# Shaping a minibinder against HisH

HisH is the glutaminase subunit of imidazole glycerol phosphate synthase, an enzyme of histidine biosynthesis. The site targeted here spans two helices and nearby loops, where leucines lie among polar and charged side chains.

The target sequence: MNLKQNIVIIDYGVGNTFSVSNAIKHLGYRKVTISDQESVIDNADVLILPGVGAFEEAINNLKSLGLDEILHKTILVRKKPILGICVGMQLMATFSEENGIHNGLNWIEGKVTKLDLPAEFAVPHVGWNNVTYSNPLFGVIPSESNFYFDHSFHFDCEKKYVTGYSDYGLKVTASIQKENVFGVQFHPEKSQTNGLKLFRGFFNLIK

The starting binder, 67 residues long: QARLNALRAELRELRRELDGAPARFLEDLDFILQIIDNAEDTDDDVAFIRGLMQEVRDRYQAWRAAQ

The predicted pose of the binder on its target:
Amino acid sequence: MNLKQNIVIIDYGVGNTFSVSNAIKHLGYRKVTISDQESVIDNADVLILPGVGAFEEAINNLKSLGLDEILHKTILVRKKPILGICVGMQLMATFSEENGIHNGLNWIEGKVTKLDLPAEFAVPHVGWNNVTYSNPLFGVIPSESNFYFDHSFHFDCEKKYVTGYSDYGLKVTASIQKENVFGVQFHPEKSQTNGLKLFRGFFNLIK
Amino acid sequence: QARLNALRAELRELRRELDGAPARFLEDLDFILQIIDNAEDTDDDVAFIRGLMQEVRDRYQAWRAAQ
């Protein structure tokens, strides 16, 4: 474990930034910064893109702060690791259908669509559910599978990017990866011991 | 440090309570010990760690009841 790595949580006005920071600090990481500043982001070893609420508000906030261009450089050019959480993962798609058509970051080819489920399944998908891993995440199959979900839309992409699914009326994309870009639909910051272990797995990419 | 040492004692007692439990429960206790070893003696850290221990106890009790 490298407890001194520079961890940056992107602050673009949405997401559970304090909850994420608190969870990471409780793991013992010493350099955890919440920021929207280019110089701080450029100096990061790893990044977290949190997000809750509407896709449109989230993507517009990123763009208004110039963070889409800053993160393109940091993530796609410099290949720094990034983990998107909930809406933060969904922002990585080509576009979202939430309240119209809104272009995403297009880091992982796919689309965000409404959970279209039989009537016996509530939307949003709220509560604890299991993830079944079909591919490694952070270079390994995670040992923990039970996490907290709260979402009305899901990431629809090719199976090659999907690392885990959750059963909720359909196979819901729970986790994704393309190169240094990672995403989870669930909330590790609300998933108690299991969420902490997931964060540790991500940060162990930096030795 | 007094409260962190108290938490280590509480964790040791919980480990005895889980004697014979599946390995996953004991692995969770080892993980909580690592968190204690990196923690500060603050109200926030102490409450957080006790919450983690209670979560493990609750899951163990549910597992045991299902046997």
């Amino acid at each position: 474990m490298n407890l001194k790595q520079n961890i940056v949580i992107i602050d673009y006005g949405v997401g559970n930034t304090f909850s994420v920071s608190n969870a990471i600090k409780h793991l013992g990481y010493r350099k955890v910064t919440i920021s929207d500043q280019e110089s701080v982001i450029d100096n990061a070893d790893v990044l977290i893109l949190p997000g809750v609420g509407a896709f449109e508000e989230a993507i517009n906030n990123l763009k208004s702060l110039g963070l889409d261009e800053i993160l393109h450089k940091t993530i796609l050019v410099r290949k720094k690791p990034i983990l998107g959480i909930c809406v933060g993962m969904q922002l990585m798609a080509t576009f979202s259908e939430e309240n119209g058509i809104h272009n995403g970051l297009n880091w992982i080819e796919g689309k965000v669509t409404k959970l279209d489920l039989p009537a016996e399944f509530a939307v949003p998908h709220v509560g604890w559910n299991n993830v079944t891993y079909s591919n490694p995440l952070f270079g390994v199959i995670p040992s923990e599978s039970n996490f907290y979900f709260d979402h009305s839309f899901h990431f629809d992409c090719e199976k090659k990017y999907v690392t885990g699914y959750s059963d909720y009326g359909l196979k819901v994309t729970a986790s994704i990866q393309k190169e240094n870009v990672f995403g989870v639909q669930f909330h590790p910051e609300k998933s108690q011991t299991n969420g902490l272990k997931l964060f540790r797995g991500f940060f162990n990419l930096i030795k | 440090q007094a409260r962190l040492n108290a938490l280590r004692a509480e964790l040791r007692e919980l480990r005895r309570e889980l004697d014979g439990a599946p390995a996953r429960f004991l692995e969770d206790l080892d993980f909580i010990l690592q968190i204690i070893d990196n923690a500060e003696d603050t109200d926030d850290d102490v409450a957080f760690i006790r919450g983690l221990m209670q979560e493990v106890r609750d899951r163990y009790q549910a597992w045991r009841a299902a046997q």

The binder's second and third helices faced the site, with F31, F48 and L52 covering the target's L196. Each round tested a variant of the best design so far. All structures and binding changes here are computer predictions, not experimental observations.

## The hydrophobic center and its neighbors

Round 1 tried I35S, and predicted binding was weaker. On helix 2, the binder's I35 had only grazed the target's H26 and L196, yet with serine the binder could not be placed reliably. Even lightly engaged nonpolar bulk may help shield this patch from water.

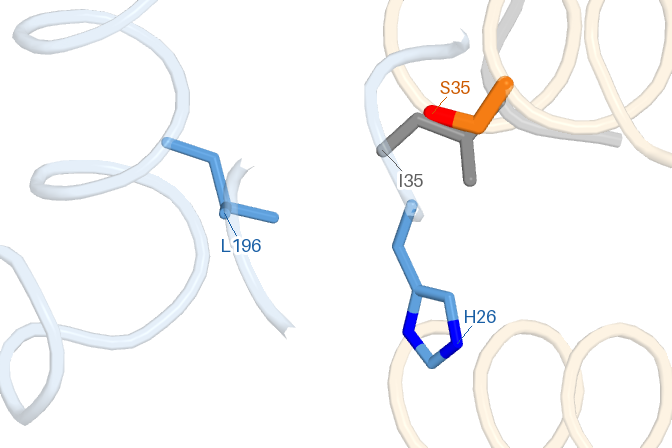
I35S near the target's H26 and L196, with the old side chain gray, the new one orange and target residues blue. The close-ups each come from a single predicted structure, whose polar contacts are dashed; the text counts only contacts that most of the models share.

Round 2 paired D28F with D45N and was expected to hurt. The binder's D28 had rested on the target's T193 and formed a salt bridge with K197, while D45, on helix 3, had hydrogen-bonded to the target's H26. Phenylalanine cannot form that bridge, though either replacement could have been responsible.

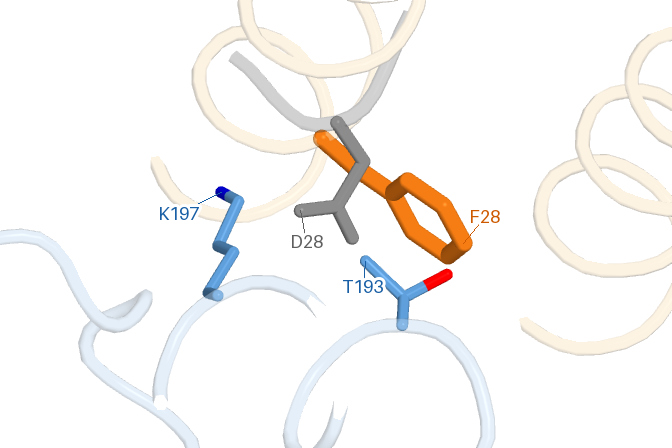
D28F beside the target's T193 and K197.

In round 3, I35R and F48W gave weaker predicted binding. The binder's F48 had lain against the target's H26 and L196. A larger ring may have crowded them, or the arginine may have brought charge too near the leucine.

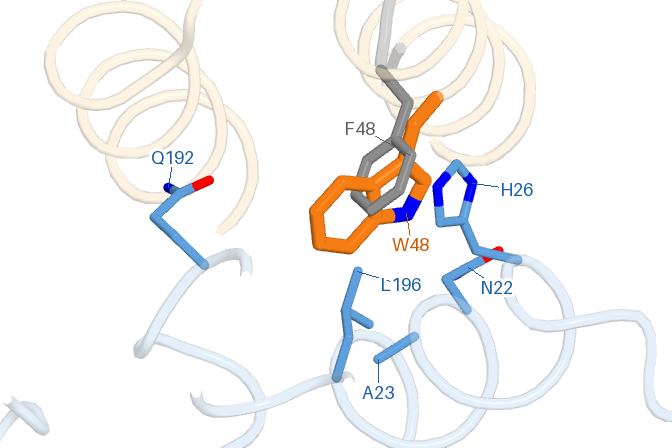
F48W among target residues including H26, Q192 and L196.

F31L and I35H, in round 4, were also expected to hurt. The binder's F31 had reached across the target's L27, T193, L196, K197 and R200. Leucine probably covers less of that surface, and histidine added polarity nearby, but their effects could not be separated.

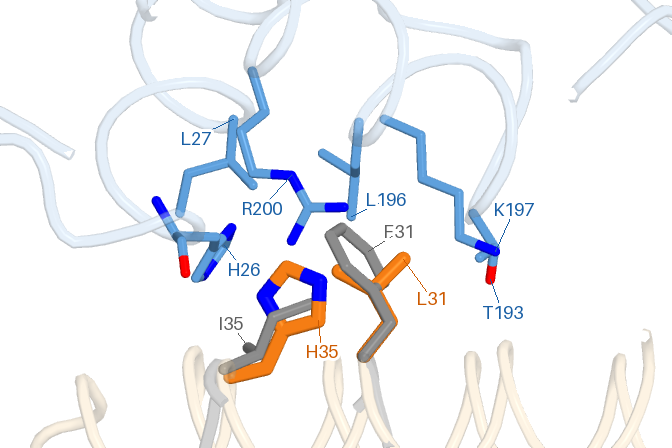
F31L and I35H overlaid on the earlier pose, near the target's H26, L27 and L196.

Round 5 introduced D28E and D44N, leaving predicted binding about the same. The binder's E28 traded the bridge to the target's K197 for a hydrogen bond to T193, and position 44 lost its faint contact with the target's H26. Elsewhere, binder residues I32, I35 and N38 gained contacts while E55 lost a hydrogen bond. These shifts may have canceled out, and neither replacement was kept.

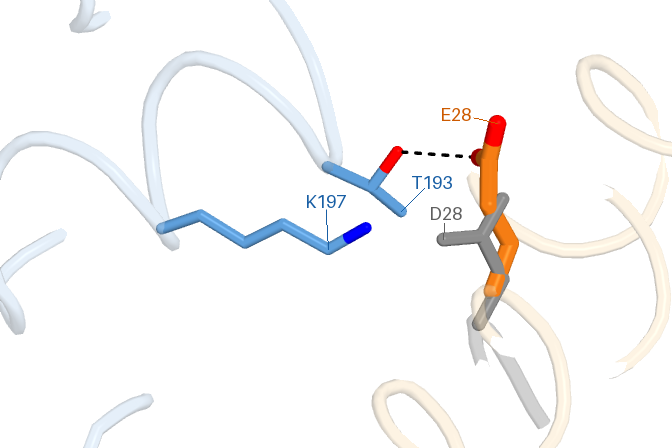
D28E with the target's T193 and K197.

Predicted binding weakened in round 6, with F48S, L52N and E55T. On helix 3, F48 and L52 had both covered the target's L196, and E55 had met the target's Q192 and T193. Smaller polar side chains would probably leave that leucine exposed.

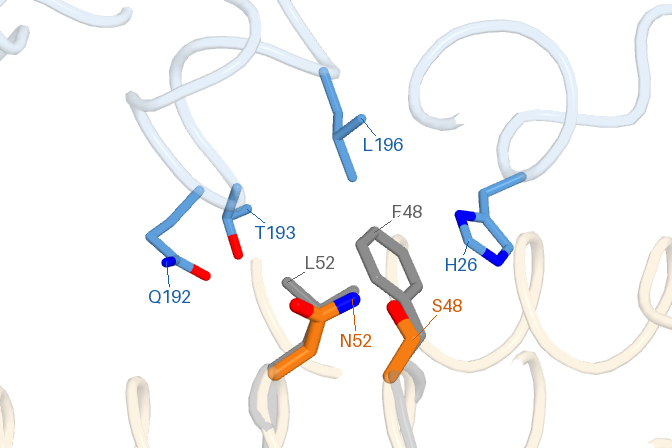
L52N and F48S overlaid on the earlier pose, by the target's H26, Q192, T193 and L196.

Round 7 combined F31S, D45G and F48H, a set expected to hurt. It removed both of the binder's interface phenylalanines and the side chain that hydrogen-bonded to the target's H26. Glycine also tends to loosen helices, so several causes were plausible.

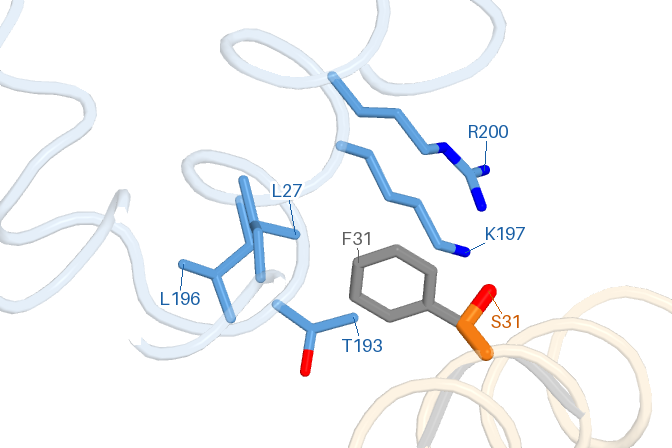
F31S overlaid on the earlier pose, facing the target's L27, T193, L196, K197 and R200.

With N5D and I35L in round 8, predicted binding held roughly level. Position 5, on helix 1, made no lasting contact either way. The binder's L35 settled against the target's L27, while its E55 lost the hydrogen bond to the target's T193. A similar nonpolar side chain thus seemed tolerable at 35, but the start remained the best design so far.

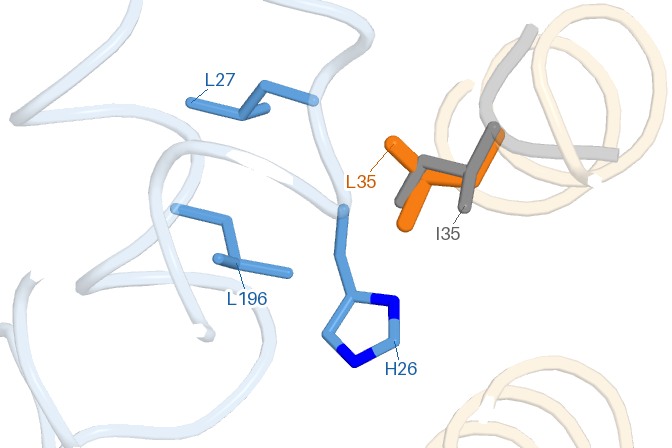
I35L beside the target's H26, L27 and L196.

## Around the rim

Round 9 brought D28E, N38L and D44T, and predicted binding was weaker. The binder's N38 had sat against G28 in a target loop, where leucine may suit exposed backbone poorly. The other replacements altered residues facing the target's K197 and H26, leaving the cause uncertain.

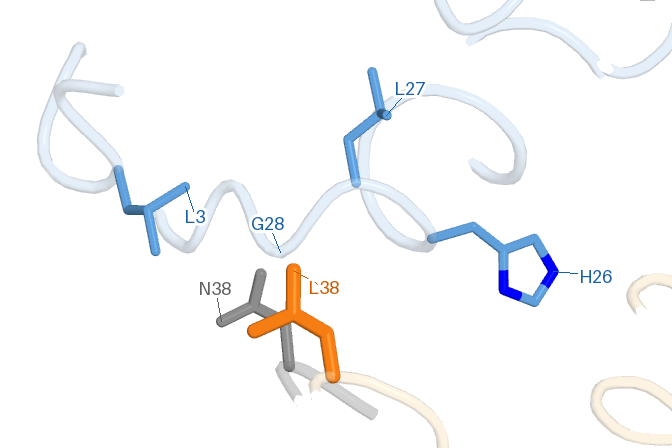
N38L near the target's L3, H26, L27 and G28.

Round 10 brought E27D and Q34E, and predicted binding was stronger. Binder position 27 still only brushed the target's K197, but at 34 a hydrogen bond to the target's R200 became a salt bridge. Pairing opposite charges was the likelier explanation, although it was not tested alone. Both replacements were carried forward.

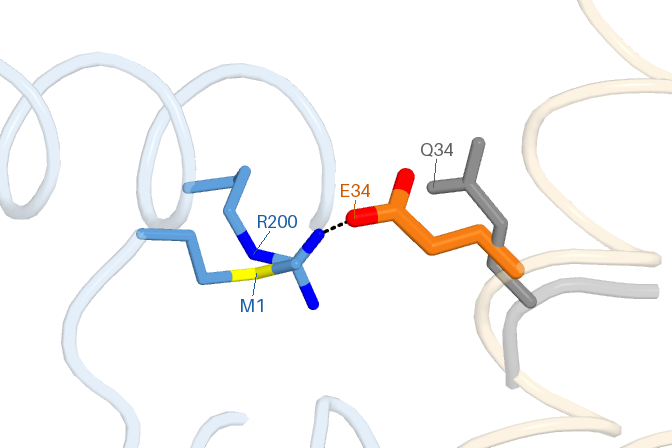
Q34E with the target's M1 and R200.

L52N and E55N, in round 11, were expected to hurt badly. The binder's L52 had pressed against the target's L196, and its E55 against the target's Q192. Asparagine is more polar than leucine and shorter than glutamate, so both contacts may have suffered.

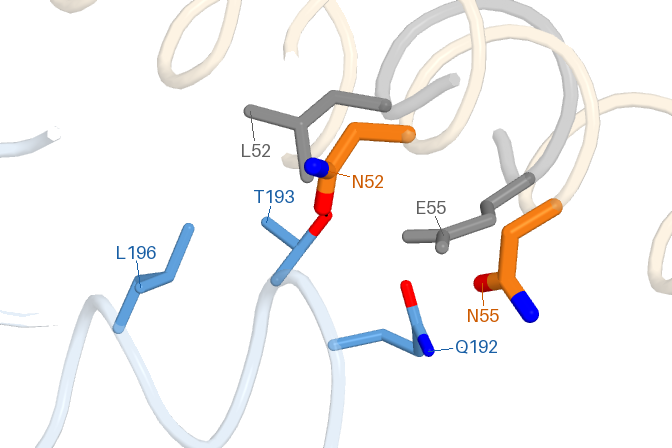
L52N and E55N near the target's Q192, T193 and L196.

In round 12, R24T, E34D and D45I strengthened predicted binding. The binder gave up a salt bridge from position 24 to the target's E144 but kept the one from 34 to the target's R200. Its new I45 packed against the target's H26, which aspartate had by then only skimmed. Nonpolar contact with the histidine ring may have outweighed any losses. This became the best design so far.

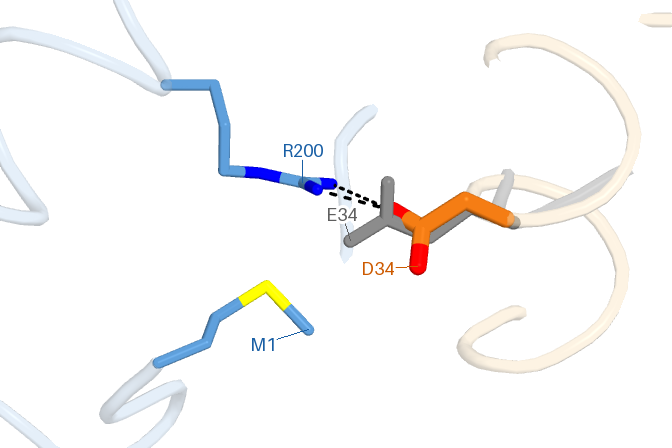
E34D beside the target's M1 and R200.

Predicted binding was far weaker in round 13, with D34F and N38R. The binder's D34 had paired with the target's R200, while its N38 had touched the target's L3 and made a backbone hydrogen bond to the target's R30. Removing the acid and adding a positive charge probably suited these arginines poorly.

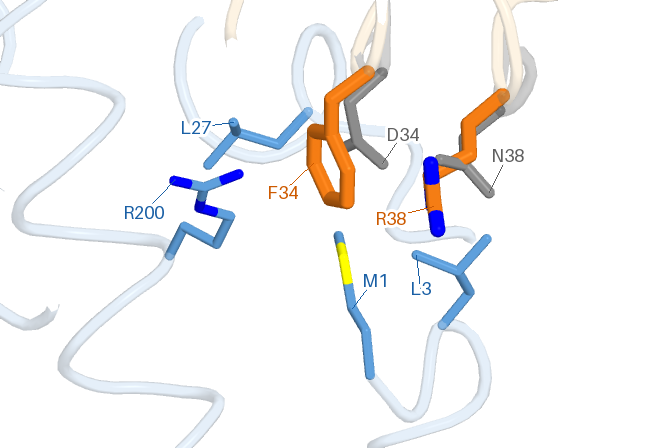
N38R and D34F among the target's M1, L3, L27 and R200.

## Across the faces of helices 2 and 3

Round 14 tested F31Y, F48M and E55V, which were expected to hurt greatly. They added a hydroxyl to the ring over the target's L27 and L196, removed the ring beside its H26, and took away a hydrogen-bond partner for its T193. Burying an unpaired hydroxyl can be costly, but no dependable pose emerged to show what happened.

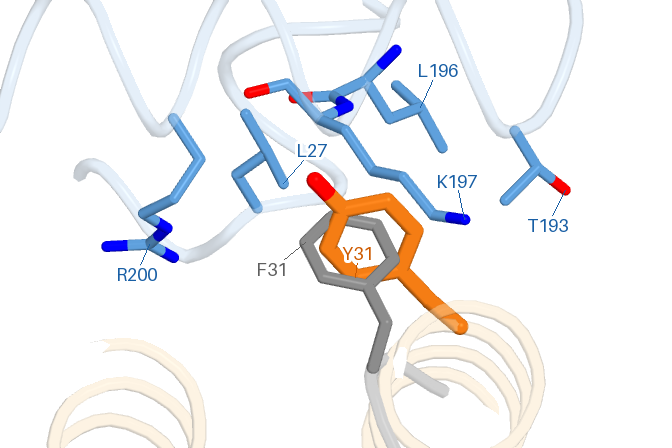
F31Y facing the target's L27, T193, L196, K197 and R200.

Round 15 made one replacement, D34E, which was expected to help and was kept. Both acids formed a salt bridge with the target's R200, so the contacts did not explain the difference. Glutamate's extra carbon may allow a more relaxed reach. The result also suggested that round 12 had gained through its other replacements.

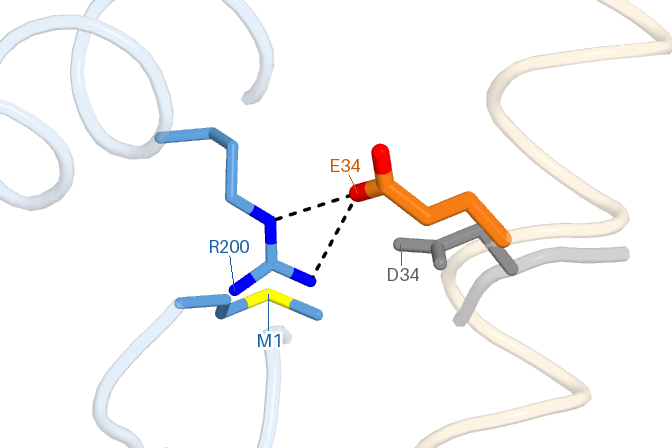
D34E near the target's M1 and R200.

With I35W and L52W in round 16, predicted binding became much weaker. The binder's I35 had by now been resting on the target's L27, and its L52 on the target's L196. Tryptophan is hydrophobic too, but two such large rings probably overfilled the space.

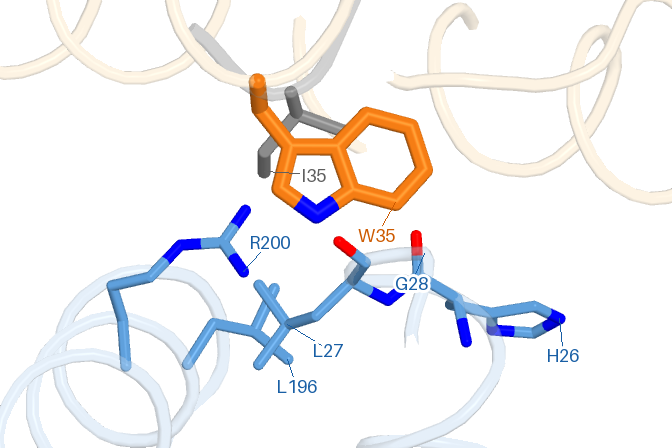
I35W overlaid on the earlier pose, by the target's H26, L27, G28, L196 and R200.

T24R and I45M gave stronger predicted binding in round 17, and both were kept. The binder's restored R24 found no steady partner, while its M45 lay on the target's H26 as isoleucine had. Elsewhere, binder F31 lost contact with target R200, and binder D28 came near the like-charged target E144. None of this explained the gain, though flexible methionine may fit the histidine better.

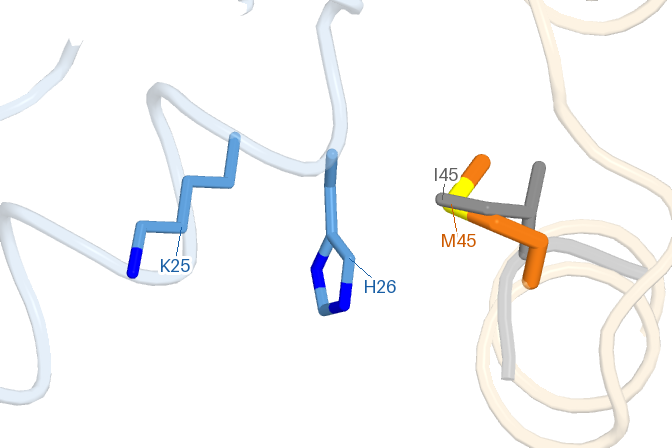
I45M beside the target's K25 and H26.

Round 18 paired D27N with F48E, and predicted binding was far weaker. The binder's D27 had scarcely reached the target's K197, whereas its F48 had covered the target's H26 and L196. Putting a charge on that patch was the likelier cause, though it was not isolated.

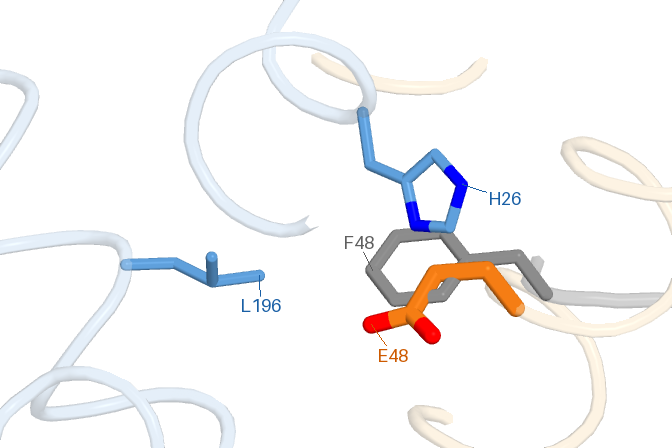
F48E with the target's H26 and L196.

## What HisH wants from a binder

The best design overall came from round 17, with far stronger predicted binding than the start and a confidently modeled interface. Its net replacements were E27D, Q34E and D45M.

Its sequence: QARLNALRAELRELRRELDGAPARFLDDLDFILEIIDNAEDTDDMVAFIRGLMQEVRDRYQAWRAAQ

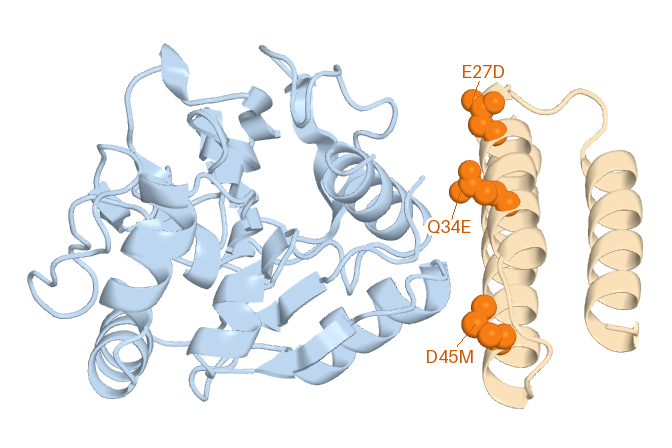
The final complex, with the target pale blue, the binder pale orange and side chains that differ from the start as orange spheres.

The predictions favored a nonpolar center over the target's H26, L27 and L196: phenylalanine at binder positions 31 and 48, leucine at 52, and isoleucine or leucine at 35. Of these, only 35 was varied alone, so the other preferences rest on combined replacements.

At the rim, they favored an acid at binder position 34 facing the target's R200, preferably glutamate, which in the final model also touched the target's M1. Methionine at 45 accompanied the best result, lying against the target's H26. That design also kept D28 paired with the target's K197, N38 against its L3 and E55 against its Q192.

Variants that put small polar, charged or oversized side chains in the center fared poorly in the predictions, as did those that swapped the acid at 28 or 34 for phenylalanine.